# Designing a minibinder for a bacterial 4Fe-4S Mo/W bis-MGD-type domain-containing protein

Target sequence: MEKRDLTCIGCPLGCQITVTMENGEVTDVKGNTCPRGDKYAREEVTNPTRVVTSIVKVEGGNLAAVSVKTKDVIPKGKIFDILDEIKPVVVKAPVKIGDVIVPNVAGTGVDVIATKNIQAV

Starting binder: GYEGYSAKELMAELRALIQEIKNSEGGKMSRKQFNEMIEIQKELIKFLRKDMKKEALETLNYFAEEENIEVPTEEMIDFAMMLIDIVQDMQ

Predicted structure:
Amino acid sequence: MEKRDLTCIGCPLGCQITVTMENGEVTDVKGNTCPRGDKYAREEVTNPTRVVTSIVKVEGGNLAAVSVKTKDVIPKGKIFDILDEIKPVVVKAPVKIGDVIVPNVAGTGVDVIATKNIQAV
Amino acid sequence: GYEGYSAKELMAELRALIQEIKNSEGGKMSRKQFNEMIEIQKELIKFLRKDMKKEALETLNYFAEEENIEVPTEEMIDFAMMLIDIVQDMQ
């Protein structure tokens, strides 16, 4: 039997949730006040996913870097692999919001996209 | 300030601030919340490996330089959550 304590971010209340697990399976969730808290807690302990945010260097732009993010969630265990793939990338201005900067990052099937426009200079 | 806080204390403060921001109408960060996000994260970055510190600080400084434009609250929260995950895994 394993217990994990979480703070729910699925609703404004920020409930303190305790998840009980046996053999890798969630057996109980306590402390949530709404169904979102229950769902969040179960997913977090079994298959945590995240969005990765970073910057990429830009040549010839009105800014020397552009913010980027994964277009969708990726497995938490892939965060370092994704950051390692982003780190060496340099793009040329102009950059448009939504431009694919790194396709299929770390084999996740998810693209890294630009989140800001950068004008050429 | 947050000098002298442990990594666990800084992560707890940052999580609490993220919850506060998500509780705000429209999900937008106030100037005060923005400044506090920056301050906590600067201290939390000190717990990263040396080569990770540089990249994390550059990203955080990028968001700070954009303060005269509406701060992209979602991207800041995503970065903060990523920073928490990285530091937590190093503990």

Every complex described here is a computer model, and every binding outcome is a prediction rather than a measurement.

## N23V and T59S

Problem: The reference, meaning the best design so far, is initially the starting binder. Its N23 hydrogen-bonds to the backbone of target P12, and its T59 rests on target S54 and I55. What do N23V and T59S do together?

Solution: The pair is predicted to be harmless, and the reference stays. V23 loses steady contact and S59 keeps only target I55, so the lost interactions seem dispensable.

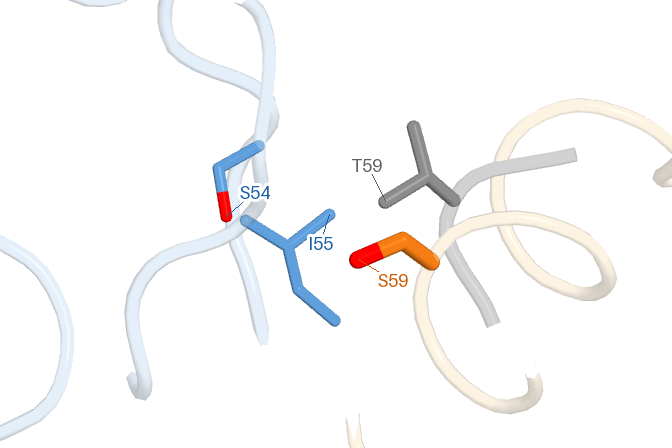
T59S beside target S54 and I55, with the old side chain gray, the new one orange and target residues blue. Dashes in these pictures mark polar contacts in a single prediction; only those that persist from model to model count as bonds in the text.

## M52Y

Problem: Binder M52, in a loop, lies against F80 on a target helix. How does M52Y fare?

Solution: It is a far better predicted binder and becomes the reference. Y52 reaches both target F80 and L83, while binder R49 gains F80 and binder M82 leaves L83. Tyrosine probably covers this hydrophobic patch more fully than methionine.

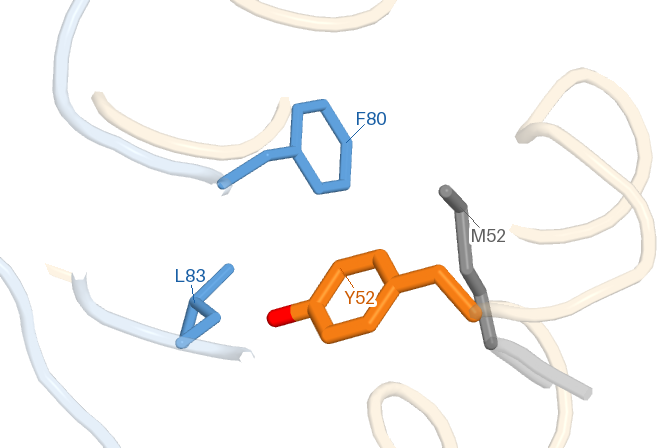
M52Y with target F80 and L83.

## E58M

Problem: E58, in the binder's third helix, only grazes target I55. What follows from E58M?

Solution: The replacement is predicted to be harmless but is not kept. M58 also just brushes I55, probably too peripherally for its hydrophobicity to matter.

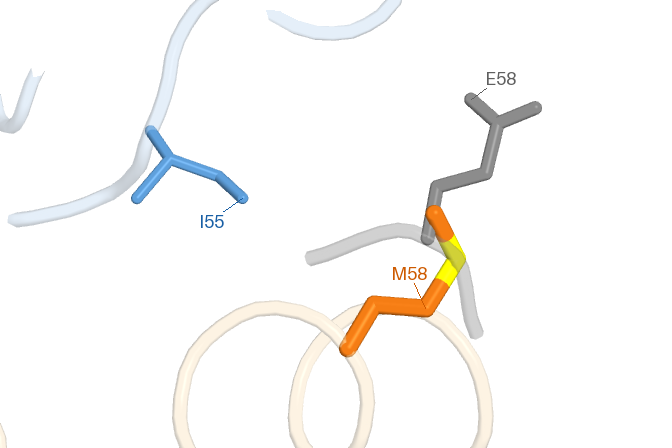
E58M near target I55.

## F63L

Problem: Binder F63, in the third helix, meets T53 and S67 on the target's strands. How does F63L compare?

Solution: It matches the reference in silico and is set aside. L63 retains only faint contact with target S67, suggesting that the ring contributes little.

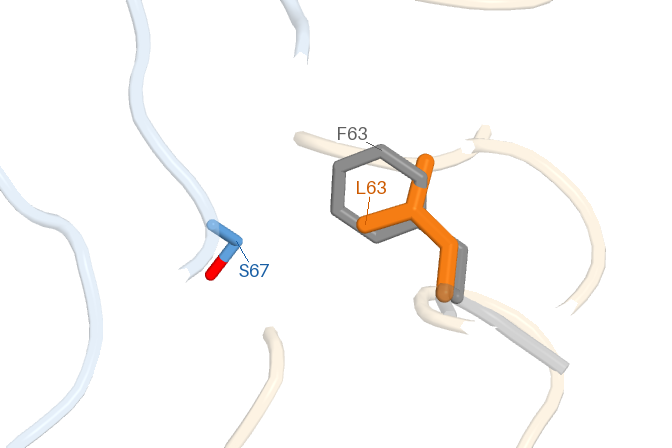
F63L near target S67.

## E13M and E55I

Problem: Binder E13 has no steady target contact, while binder E55 skims target S54, L83 and K87. What happens with E13M and E55I?

Solution: This design underperforms in silico. M13 makes no steady contact either, and I55 of the binder skims target S54 and I55. Binder R49 also loses target F80, and binder F63 loses S67. Removing an acid near K87 may hurt, though the two replacements cannot be separated.

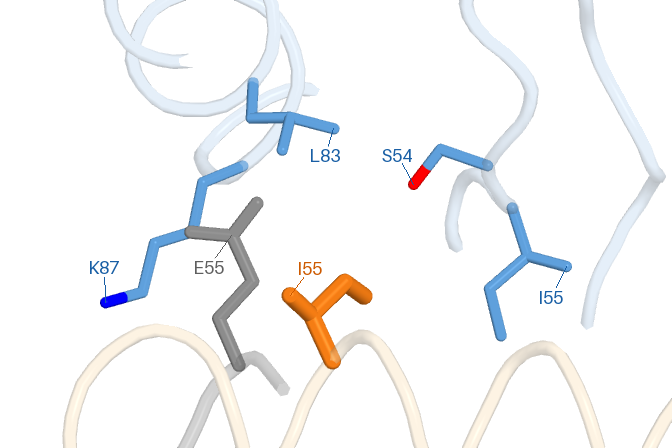
E55I among target S54, I55, L83 and K87.

## Y52F and Y62A

Problem: Binder Y52 covers target F80 and L83, and binder Y62 spans target I55, A65, V66 and S67. What is the effect of Y52F with Y62A?

Solution: The result is a much poorer predicted binder. The model cannot place it reliably, so its contacts are unknown. Alanine's inability to fill a tyrosine's space is a plausible cause, but either replacement could contribute.

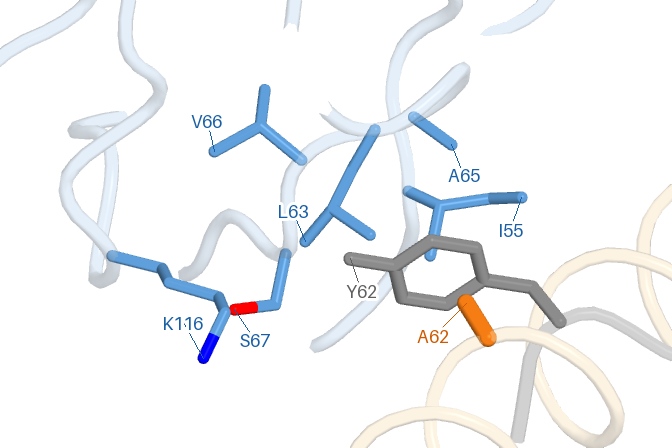
Y62A with target I55, L63, A65, V66, S67 and K116.

## F63L and M82I

Problem: Binder F63 touches target T53 and S67, and M82, in the binder's fourth helix, sits against target V52 and I79. How do F63L and M82I fare together?

Solution: They are predicted to be harmful. L63 has no steady contact, I82 adds target R50 to methionine's partners, and binder F79 loses target T53. Since F63L alone is tolerated, suspicion falls on M82I or the combination. Branched isoleucine may fit less easily than flexible methionine.

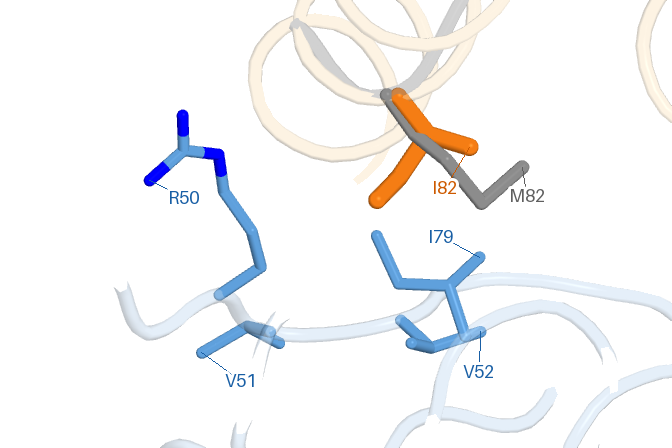
M82I with target R50, V51, V52 and I79.

## Y52F

Problem: Binder Y52 lies over target F80 and L83. What does Y52F do alone?

Solution: It underperforms the reference in silico. F52 keeps the same partners and binder D85 gains target I9, so the contacts do not explain why the hydroxyl seems to matter. The loss is smaller than with Y62A included, suggesting that alanine adds its own cost.

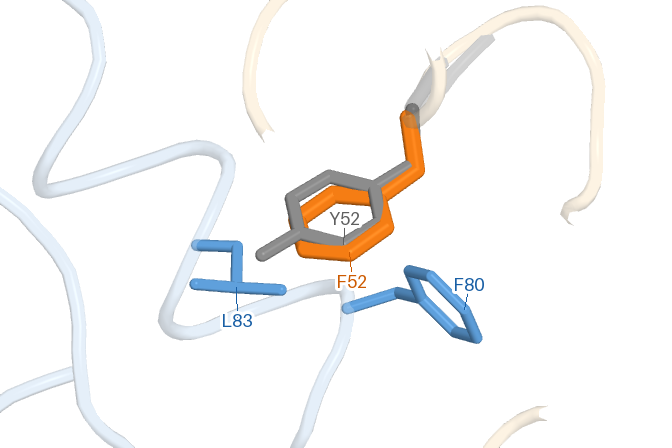
Y52F with target F80 and L83.

## I86F

Problem: I86, in the binder's fourth helix, nestles against target I79 and F80. How does I86F compare?

Solution: It is predicted to be very harmful. F86 keeps both partners and adds target L83, and binder E66 forms a salt bridge with target K116. These gains do not account for the outcome, though the bulky ring may crowd the site.

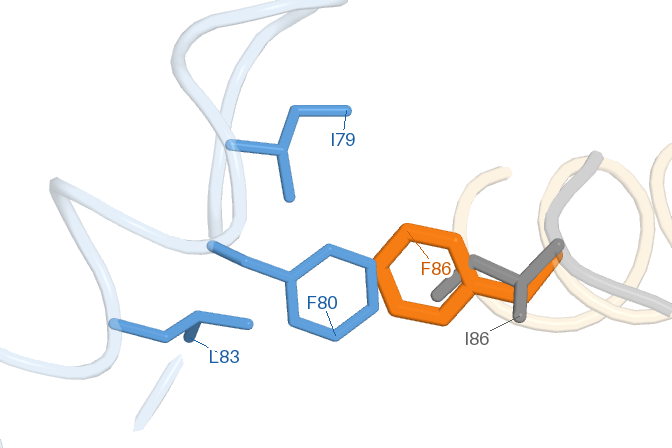
I86F with target I79, F80 and L83.

## R49D and Y62L

Problem: Binder R49, in a loop, leans on target F80, while binder Y62 covers target I55 and A65 through S67. What follows from R49D with Y62L?

Solution: The design underperforms badly in silico. The binder shifts, D49 has no steady contact, and L62 meets target I55 and K57. Binder Y52 loses target L83, and binder E55 approaches the like-charged target D84. Shortening both side chains may loosen the hold on the target's helix and strands at once.

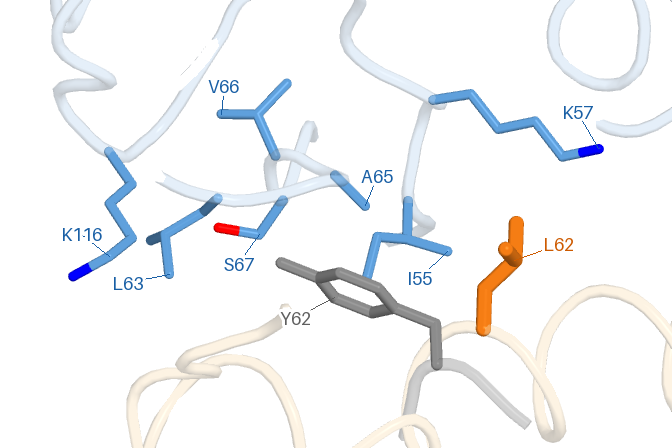
Y62L with target I55, K57, L63, A65, V66, S67 and K116.

## Y62P

Problem: Y62 extends from the binder's third helix across target I55, A65, V66 and S67. What does Y62P do?

Solution: A far poorer predicted binder results. P62 only grazes target A65, and the binder moves, bringing its R15 to target C8 and P12 but pulling its R49 off F80 and its Y52 off L83. Proline lacks tyrosine's broad surface and probably disturbs the helix too.

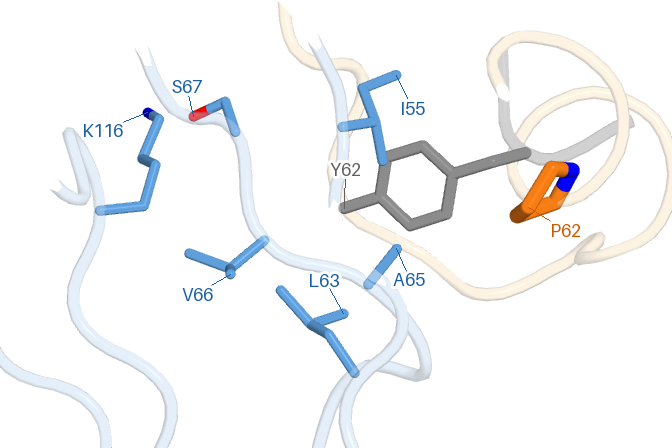
Y62P with target I55, L63, A65, V66, S67 and K116.

## E55D

Problem: Binder E55 lightly touches target S54, L83 and K87. How does E55D fare?

Solution: The replacement is predicted to be harmless, leaving the reference in place. D55 forms a salt bridge with target K87, so either acid appears to suit this spot.

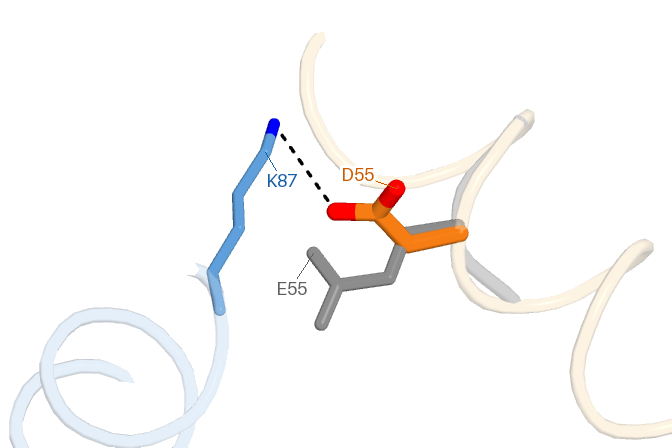
E55D beside target K87.

## Y62L

Problem: Binder Y62 contacts target I55, A65, V66 and S67. What is the effect of Y62L alone?

Solution: It is a poorer predicted binder. L62 holds target I55 and A65 but misses V66 and S67, suggesting that the ring's reach matters. The larger loss when R49D accompanies it hints that binder R49 also contributes.

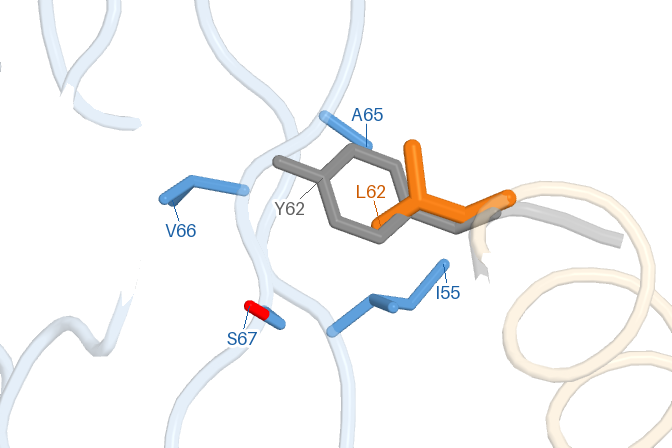
Y62L with target I55, A65, V66 and S67.

## E58D and I86V

Problem: Binder E58 brushes target I55, and binder I86 presses against target I79 and F80. What happens with E58D and I86V?

Solution: Together they are predicted to be harmful. Both keep their partners, while binder E55 gains a salt bridge with target K87 and binder F79 loses target T53. Position 58 tolerates methionine, so valine underfilling its site is the likelier explanation, though neither replacement is tested alone.

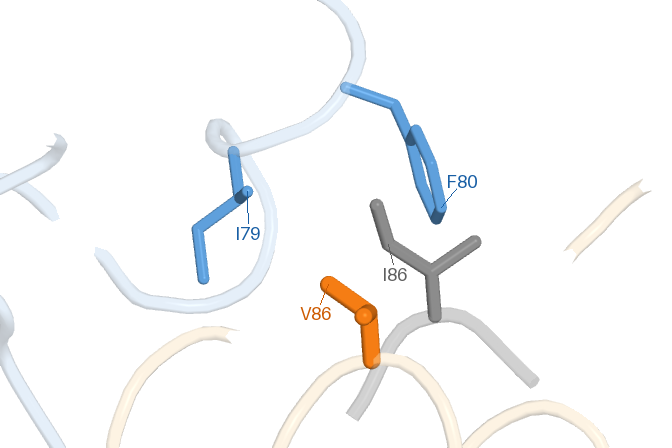
I86V with target I79 and F80.

## E55H

Problem: Binder E55 sits just within reach of target S54, L83 and K87. How does E55H compare?

Solution: This design underperforms in silico. H55 hydrogen-bonds to target S54 and touches target I55 and K87, yet these contacts apparently cannot replace a negative charge near the lysine. That reading also fits the aspartate and isoleucine designs.

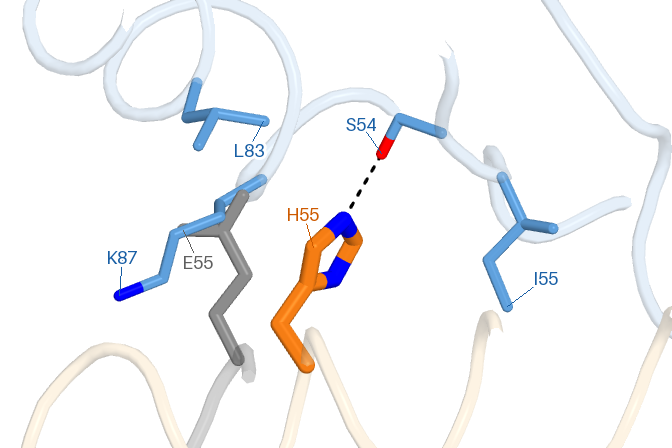
E55H among target S54, I55, L83 and K87.

## T59I and E67K

Problem: In the reference, T59 rests on target S54, and the loop residue E67 grazes target K116. What do T59I and E67K do together?

Solution: The design outperforms the reference in silico and replaces it. I59 meets both target S54 and I55, while K67 has no steady contact. Binder R15 engages target C8, P12 and G14, and binder F63 and F79 lose target S67 and T53, respectively. Added hydrophobic packing against I55 may help, but neither replacement can be credited alone.

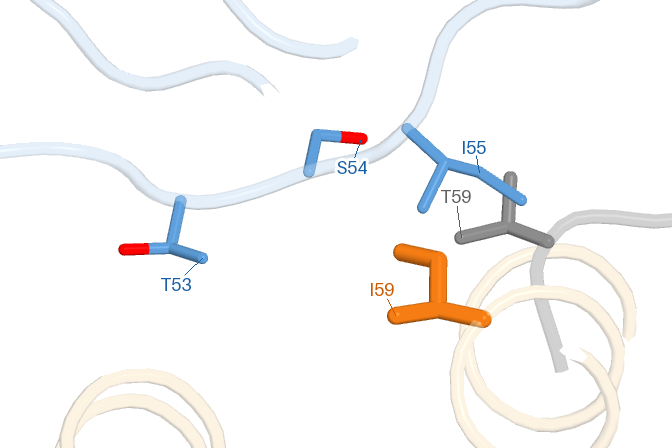
T59I with target T53, S54 and I55.

## What this target wants

The best design carries M52Y, T59I and E67K. It is a far better predicted binder than the start, with a confidently modeled interface.

Final binder: GYEGYSAKELMAELRALIQEIKNSEGGKMSRKQFNEMIEIQKELIKFLRKDYKKEALEILNYFAEEKNIEVPTEEMIDFAMMLIDIVQDMQ

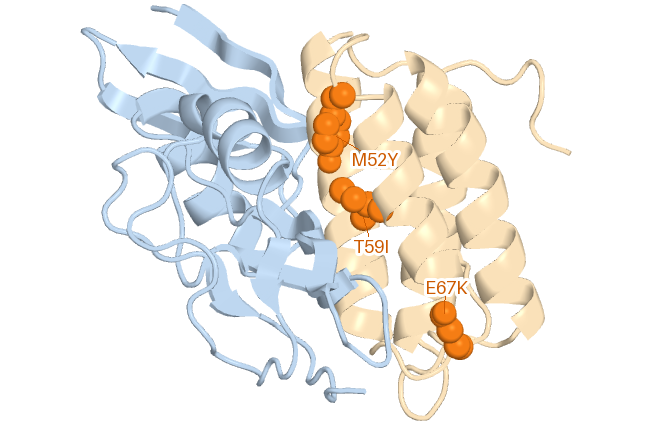
The final complex, with the target pale blue, the binder pale orange and side chains that differ from the start as orange spheres.

The predictions favor tyrosine at two binder positions: 52, over target F80 and L83, and 62, across target I55 and A65 through S67. Around the target's helical patch, they favor isoleucine at 86, an acid at 55 facing K87 and, less certainly, arginine at 49. Beside its strands, methionine at 82 and isoleucine at 59 look suitable, although that evidence comes from paired replacements.

The final model also has binder R15 hydrogen-bonding to the backbone of target C8, C11 and P12, and salt bridges from binder D85 and D89 to target R50 and K76, respectively. No replacement tests these. Binder positions 23, 58 and 63 appear more forgiving.

The predictions argue against removing the hydroxyl at 52, shrinking or kinking 62, enlarging and probably shrinking 86, and losing the charge at 55. Extra contacts alone do not ensure better predicted binding.